The target is a YbaB/EbfC DNA-binding family protein from Pilimelia.

Target sequence, possibly a single domain of the protein: MRSSGGRDADRALAARVDGTYARFQRIREGAEALRRELSSLRVSVSSPDACVRATVDARGRLVDLHLDGSRCVGIDPAILARLITATVGEAAAQATAQVRSHVAAQLPESPAAPDLLADGDASGLLGRYAPGGPHSAGGRP

Starting nanobody (VHH), numbered sequentially along the chain: DVQLQASGGGSVQAGGSLRLSCVASQNDLDDFILGWYRQVPGSQRERVALIYEDKTSYAGSVEGRFTISRDNAKNSIYLQMNNLKPEDSAVYYCRAQKWGDYWGQGTQVTVSS

Predicted complex (target, then binder):
């Protein structure tokens, strides 16, 4: 003869399993939404005189560089190279900040969220591929 | 973190001279692009002069009249402005840029005809 205490314990265990599974599903869905948002992220920064504009993706990879011909007149090539480098670096820093914001918004109470933010960028989350990787939509970068 | 303090602005008659100074809180500026920009209200900030290592660049409107220099021992950047014109009137900002972007608070230059 089975006691009612055994059936109550089984229901309690099943409820805990269901709650854990539901939380795992929410984390997985948040990670998928985050991946989608980061794959399309573009951050642009201009130099103060608008001579240089750099655009980077979520990994800080340079995807576009614009030099305004009339505003860049007379700049020594060595100085222009340093100005470009600095502008790209600023865009990458802003991209990192935006990635952290997106992670916090999509994975606020995930057990994995603290680990994903430990290094302060998306490189681990995007793992094998940045937006436009070999097997992502859109083909060749 | 770099803090910049700009000074030396003021009022002068056309044809006069001023020397702007900018003192940095950090003593290693070798890898920074250092420079001066200017702005009048309602306009975009204009590049005036840049210096990086031994290279300098000037806006065409000031070439031959303005000279940028630095003194690494004093952690300072200078802009010598000669033969000033009324169109040179603006707030002048010094800048130091590497990975970060640091600006002085600005100093007003007013040139009357």
């Amino acid at each position: 003869m089975r006691s009612s205490g055994g059936r109550d314990a089984d229901r309690a265990l099943a409820a805990r399993v269901d709650g854990t599974y539901a939380r795992f599903q929410r984390i997985r869905e948040g990670a998928e939404a985050l991946r989608r948002e980061l794959s399309s992220l573009r951050v642009s920064v201009s130099s103060p005189d608008a001579c240089v504009r750099a655009t980077v993706d979520a990994r800080g990879r340079l995807v576009d560089l614009h030099l305004d011909g009339s505003r860049c007149v007379g700049i020594d090539p060595a100085i222009l190279a340093r100005l470009i480098t600095a502008t790209v670096g600023e865009a990458a820093a802003q991209a990192t900040a935006q990635v952290r914001s997106h992670v916090a918004a999509q994975l606020p109470e995930s057990p994995a969220a603290p680990d994903l933010l430990a290094d302060g960028d998306a490189s681990g989350l995007l793992g094998r591929y940045a937006p436009g990787g070999p097997h992502s939509a859109g083909g060749r970068p | 973190d770099v803090q910049l303090q700009a000074s030396g602005g003021g009022s002068v008659q056309a044809g006069g001279s001023l020397r702007l100074s900018c003192v940095a809180s950090q003593n290693d500026l070798d890898d920074f692009i250092l420079g001066w920009y200017r702005q009048v209200p309602g306009s975009q900030r204009e590049r005036v002069a840049l210096i990086y290592e031994d290279k300098t660049s000037y806006a065409g409107s000031v070439e031959g009249r303005f000279t940028i220099s630095r003194d690494n021992a004093k952690n300072s950047i200078y802009l010598q402005m000669n033969n000033l014109k009324p169109e040179d009137s603006a707030v002048y900002y010094c800048r130091a840029q590497k990975w970060g972007d640091y600006w002085g608070q600005g100093t007003q230059v007013t040139v009357s005809s």

All structures and statements about binding here come from computation, and none rests on an experimental measurement.

## Mutant 1: K55Y

The starting nanobody serves as the first reference. K55Y replaces a CDR2 lysine that lies against target residues D76 and I79.

Predicted affinity falls. The mutant cannot be placed reliably on the target, so the contacts of the tyrosine are unknown. A flexible, positively charged side chain may suit the neighbourhood of the target's acidic D76 better than a rigid, neutral ring. The change is not kept.

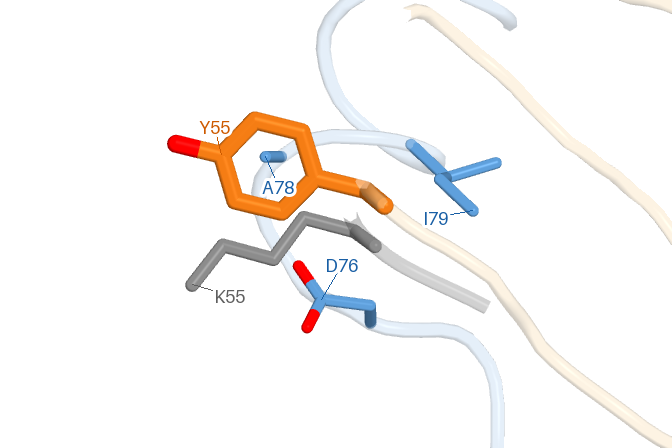
Close-up of K55Y beside target residues D76, A78 and I79, with the old side chain in gray, the new one in orange and the target's residues in blue. The close-ups each come from a single predicted structure, whose polar contacts are dashed; the text goes by what most predictions agree on, which may be fewer bonds.

## Mutant 2: K98R

K98R exchanges one basic residue for another in CDR3, where the lysine only grazes the target's R82 and A86.

The change is predicted to be tolerated, with no clear gain or loss. Arginine brushes the same residues just as lightly. With the charge preserved and so little contact involved, the target probably has little means of telling the two apart. The reference keeps K98.

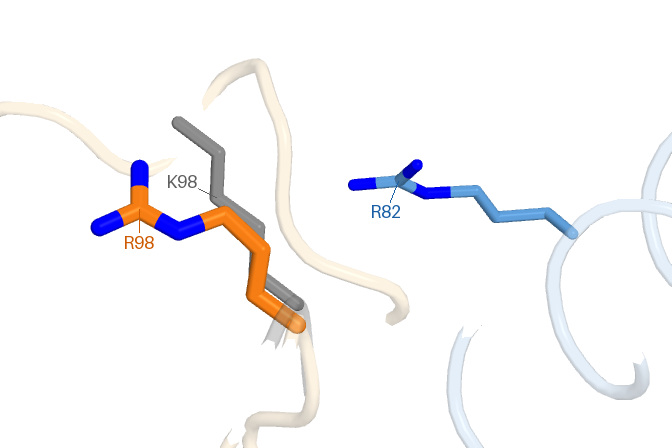
Close-up of K98R with target residue R82.

## Mutant 3: E53Q and W99K

E53Q removes a negative charge from CDR2, and W99K replaces a large aromatic residue in CDR3 with a positive one. Neither original residue has a persistent contact with the target.

Predicted affinity is essentially unchanged. Q53 and K99 also fail to engage the target, which probably explains why such substantial changes in chemistry have so little effect. Neither is carried forward.

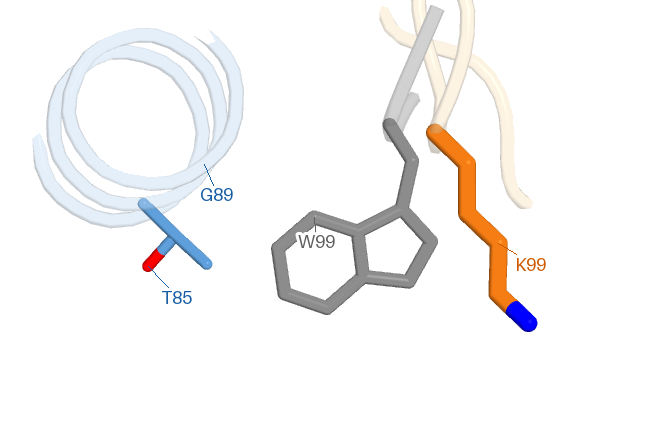
Close-up of W99K with target residues T85 and G89.

## Mutant 4: L50Y

L50Y puts a larger, hydroxyl-bearing ring in place of a CDR2 leucine that rests on I79, a hydrophobic residue in a target helix.

This mutant is predicted to bind worse. No dependable binding arrangement emerges, so there are no new contacts from which to read a cause. The result applies to tyrosine in this particular sequence, and the reference stays as it is.

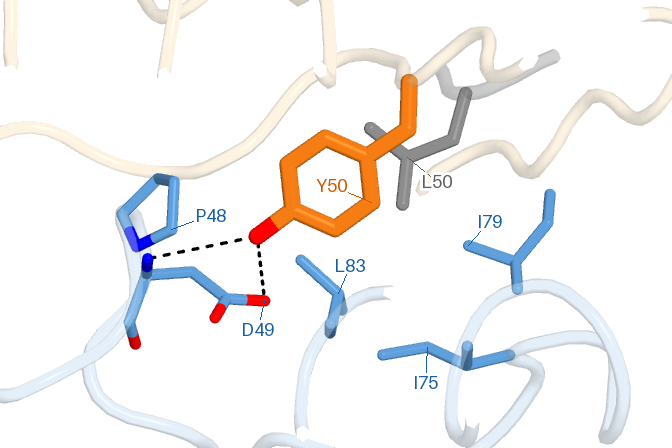
Close-up of L50Y with target residues P48, D49, I75, I79 and L83.

## Mutant 5: I33E

I33E introduces an acid into CDR1, where the isoleucine sits against R82 and L83 of the target helix.

The modelled interface neither improves nor deteriorates appreciably. The glutamate makes only glancing contact with the target's I79, R82 and L83. Attraction to the positive R82 might offset the looser packing, although no salt bridge is seen. The reference retains I33.

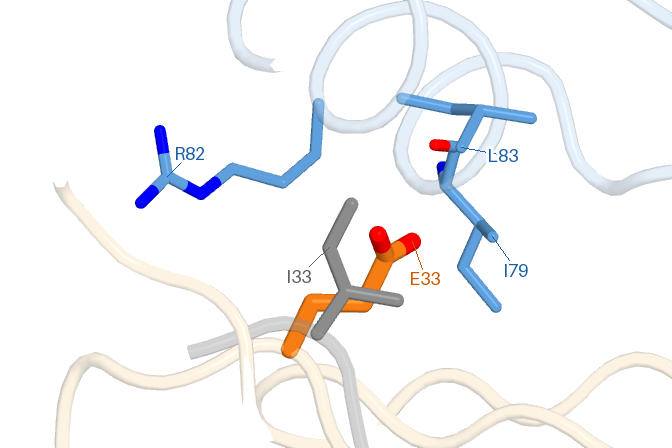
Close-up of I33E with target residues I79, R82 and L83.

## Mutant 6: I33R

I33R places a long, basic side chain at the same CDR1 position, again replacing the isoleucine that contacts the target's R82 and L83.

Predicted affinity falls sharply, and the model settles on no trustworthy complex. An arginine here would probably bring its positive charge close to the target's R82 and could crowd the helix. Since glutamate is tolerated, the sign of the charge or the extra length is a likelier problem than polarity itself. The change is discarded.

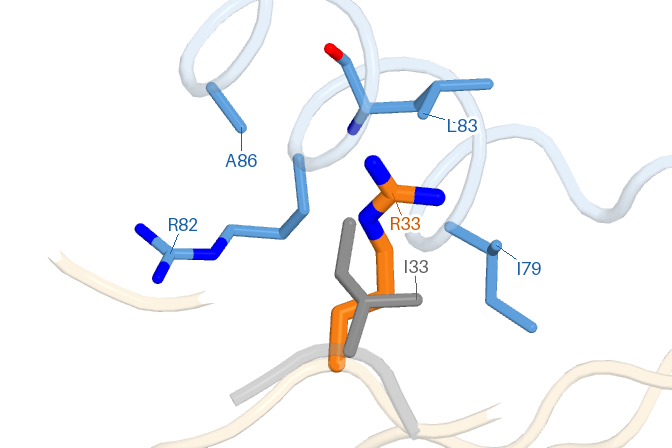
Close-up of I33R, with the variant laid onto the earlier design's pose, showing target residues I79, R82, L83 and A86.

## Mutant 7: R95T and W99M

Both changes lie in CDR3. R95T shortens an arginine that touches P48 in a target loop, and W99M replaces the tryptophan that has no lasting hold on the target.

The mutant is expected to be a much stronger binder and becomes the reference. T95 makes no consistent contact, while M99 settles against the target's G89. The binder's Q97 loses its contact with target A86.

Glycine has no side chain, so G89 leaves a patch of helix surface that a flexible methionine can plausibly cover. Removing the bulky, charged R95 may also let CDR3 sit more comfortably. Because the changes arrive together, the gain cannot be assigned to either one.

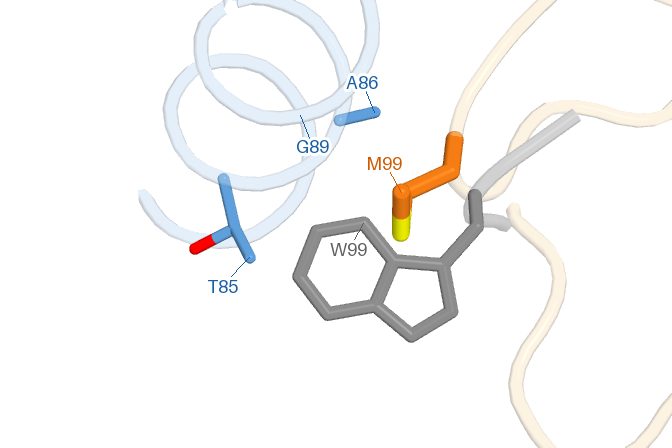
Close-up of W99M with target residues T85, A86 and G89.

## Mutant 8: L50M and D101H

L50M alters the CDR2 leucine that contacts target I79. D101H replaces a CDR3 aspartate that, in the present reference, only skims target P48.

The pair is predicted to be damaging. M50 nevertheless reaches both I79 and L83 on the target, and H101 lies against P48 and forms a hydrogen bond to E90. The binder's Q97 also regains target A86. These apparently favorable contacts do not explain the decline, and it is unclear which change is responsible. Both are dropped.

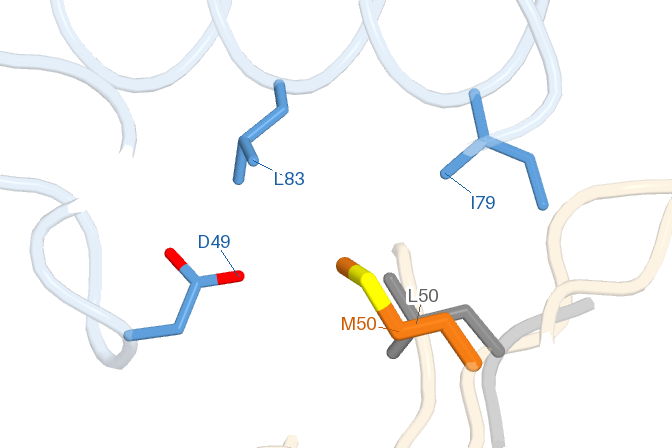
Close-up of L50M with target residues D49, I79 and L83.

## Mutant 9: D31N and T56S

D31N neutralizes a CDR1 aspartate whose backbone forms a hydrogen bond to target R82. T56S trims a methyl group from a CDR2 threonine in light contact with the target's D76 and I79.

The mutant is predicted to bind about as well as the reference. N31 preserves the hydrogen bond, as is reasonable for an interaction made through the backbone, and S56 retains only a faint contact with I79. Neither side chain appears to contribute much, and the changes are not adopted.

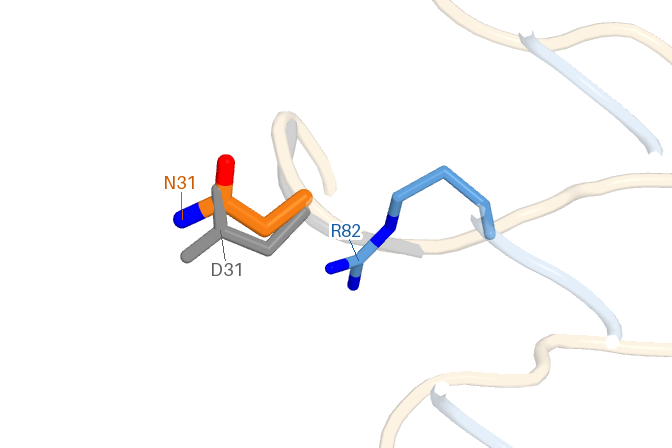
Close-up of D31N with target residue R82.

## Mutant 10: I33V

I33V shortens by one carbon the CDR1 isoleucine that rests against the target's R82 and L83.

Predicted affinity holds steady. Valine maintains contact with both residues, suggesting that a smaller branched hydrophobic side chain is enough to cover this part of the helix. With no clear advantage for valine, I33 remains.

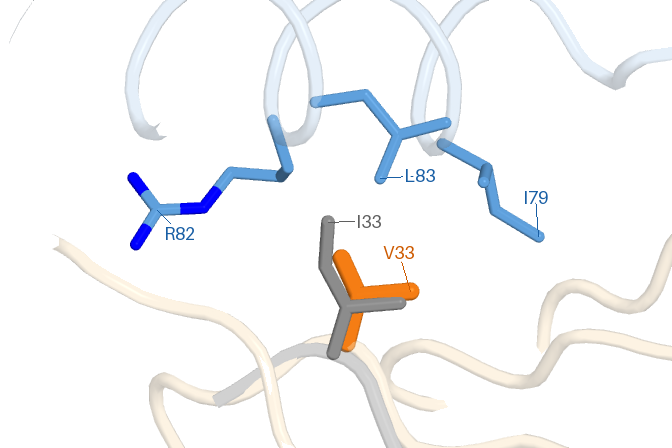
Close-up of I33V with target residues I79, R82 and L83.

## Mutant 11: L50T

L50T substitutes a short, polar residue for the CDR2 leucine lying on target I79.

The modelled interface deteriorates markedly. Threonine scarcely reaches I79 and probably leaves this hydrophobic surface poorly covered. Position 50 appears to need a side chain long enough to meet the helix, although mutants 4 and 8 show that length alone guarantees nothing. The reference is unchanged.

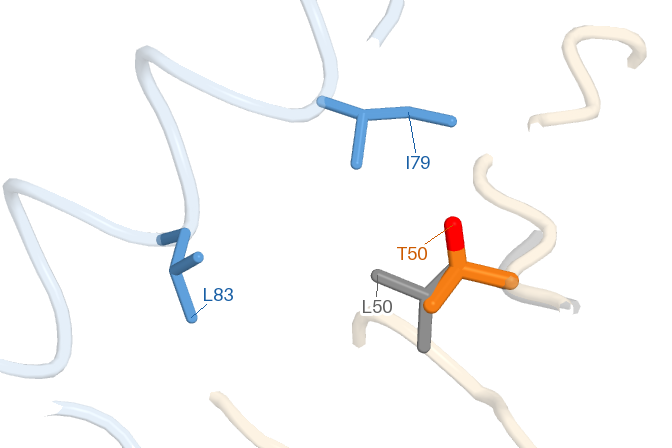
Close-up of L50T with target residues I79 and L83.

## Mutant 12: Q97A

Q97A cuts a CDR3 glutamine back to a methyl group. In the reference, this glutamine leans on target P48.

The mutant is expected to be a weaker binder. Alanine loses P48 and makes only marginal contact with target A86. The glutamine, although polar, seems to be useful for filling the space between the target's loop and helix, and it is retained.

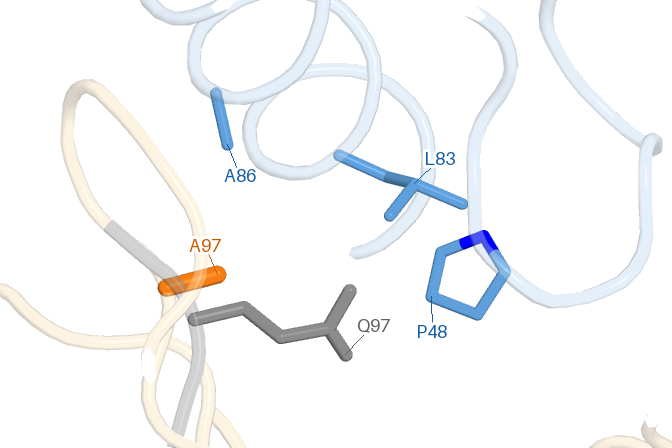
Close-up of Q97A with target residues P48, L83 and A86.

## Mutant 13: T95R and K98N

T95R restores the original arginine in place of a CDR3 threonine that stays clear of the target. K98N shortens and neutralizes the lysine that brushes the target's R82 and A86.

Predicted affinity falls steeply. R95 again touches target P48, and N98 keeps only a slight contact with A86. Taken with mutant 7, this suggests that arginine at position 95 is unfavorable despite reaching the target. K98N is not tested alone, however, and may account for some or all of the loss. Neither change is kept.

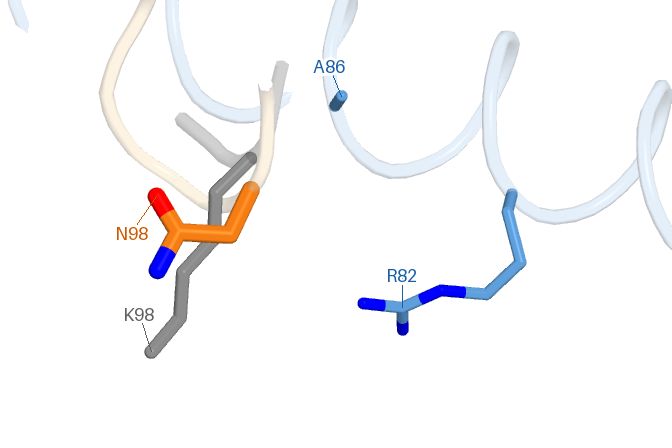
Close-up of K98N with target residues R82 and A86.

## Mutant 14: L50Y and S57T

Both changes are in CDR2. L50Y again replaces the leucine on target I79, and S57T adds a methyl group to a serine that forms a hydrogen bond to the backbone of target D76.

The mutant is predicted to bind better and takes over as the reference. Y50 keeps the I79 contact while also lying against target D49 and forming a hydrogen bond to it. T57 preserves the bond to D76 and adds contact with target I75. In the binder's framework, Y37 gains a hydrogen bond to the backbone of D49.

Each new side chain combines a hydroxyl with additional nonpolar surface, which plausibly suits a site where aspartates lie beside isoleucines. L50Y alone is predicted to be damaging in mutant 4, so its effect seems to depend on context. The difference could come from T57, from the CDR3 changes adopted since, or from both.

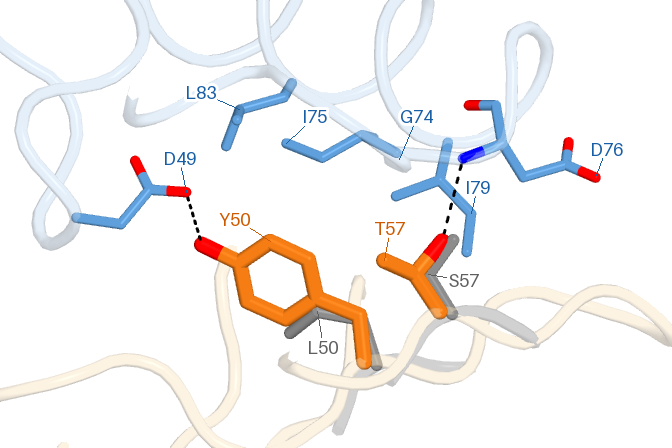
Close-up of S57T and L50Y with target residues D49, G74, I75, D76, I79 and L83.

## Mutant 15: D101P

D101P replaces the CDR3 aspartate, which now rests against target P48, with a rigid, uncharged proline.

The change is predicted to be advantageous, and this mutant becomes the reference. P101 keeps the P48 contact while its neighbours engage the target helix: Q97 meets A86, and the backbones of K98 and G100 form hydrogen bonds to R82 and E90, respectively. In CDR2, Y52 loses contact with target I79.

Proline may hold CDR3 in a shape that presents its backbone to the helix. It also removes a negative charge that lies near target E90 in the starting design. Charge removal may not be the whole explanation, since mutant 8 also replaces this aspartate, alongside L50M, without predicted benefit.

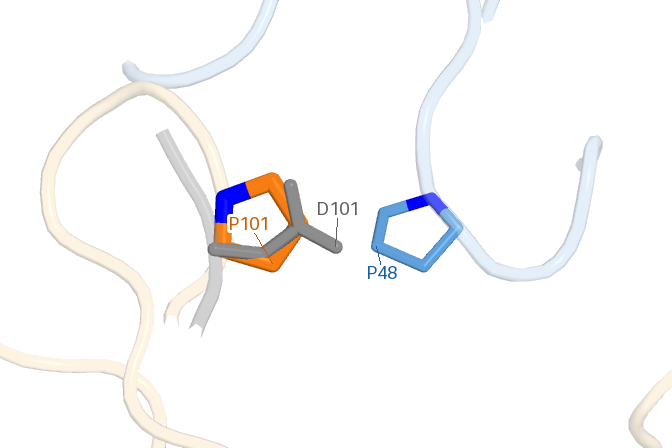
Close-up of D101P with target residue P48.

## Mutant 16: I33L and Y52W

I33L reshapes the CDR1 side chain that contacts the target's R82 and L83. Y52W enlarges a CDR2 aromatic residue lying against R82.

Predicted affinity stays at about the same level. L33 keeps the isoleucine's contacts and adds target I79, while W52 remains on R82. The binder's Y50 gains target L83, and G100 forms a backbone-to-backbone hydrogen bond with target A86. However, Y50 loses both its hydrogen bond and its packing with target D49, and D31 loses its backbone bond to R82. The gains and losses seem to cancel, and the changes are not carried forward.

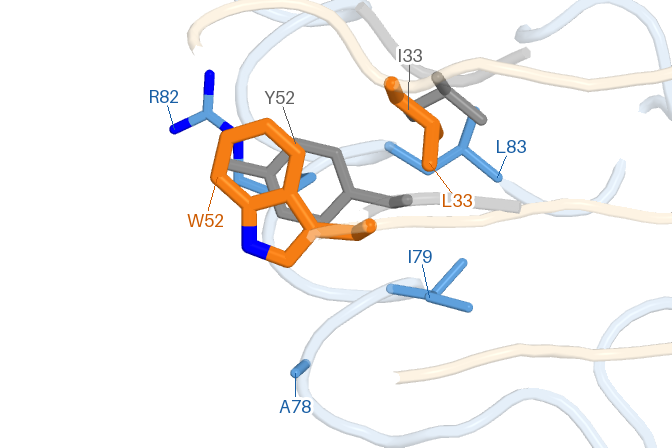
Close-up of I33L and Y52W with target residues A78, I79, R82 and L83.

## Final design and target preferences

The best design overall is mutant 15, which carries L50Y, S57T, R95T, W99M and D101P. Its interface is modelled with confidence, and it is predicted to bind far better than the starting nanobody.

Final sequence: DVQLQASGGGSVQAGGSLRLSCVASQNDLDDFILGWYRQVPGSQRERVAYIYEDKTTYAGSVEGRFTISRDNAKNSIYLQMNNLKPEDSAVYYCTAQKMGPYWGQGTQVTVSS

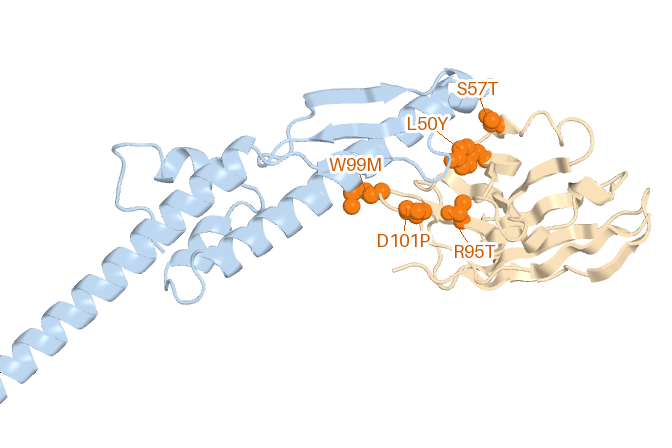
The whole final complex, with the target in pale blue, the binder in pale orange and the side chains that differ from the start as orange spheres.

The predictions favor a binder that spans the target's P48–D49 loop, the I75–D76 loop and the helix face from I79 to E90. Around P48, they favor close packing by binder residues Y37, Q97, P101 and W103. Target D49 takes polar partners, with a salt bridge from framework R47 and hydrogen bonds from Y37 and Y50. The framework contacts recur in the starting and final models but are not tested by mutation.

In CDR2, position 50 needs enough reach to cover target I79, and tyrosine is favored only in the company of T57 and the altered CDR3. T57 offers both a hydrogen bond and nonpolar contact to the I75–D76 loop, and lysine is preferred to tyrosine at position 55. In CDR1, position 33 accepts medium-sized hydrophobic residues, or even glutamate, beside the target's R82 and L83. In CDR3, the predictions favor a small T95 together with a flexible M99 over the target's G89 and E90, and a proline at 101 that may steady the backbone against the helix.

The predictions argue against arginine at position 33, against short side chains at positions 50 and 97 and, less certainly, against arginine at 95. They also caution against judging a change by its added contacts alone, since these can accompany unchanged or lower predicted affinity.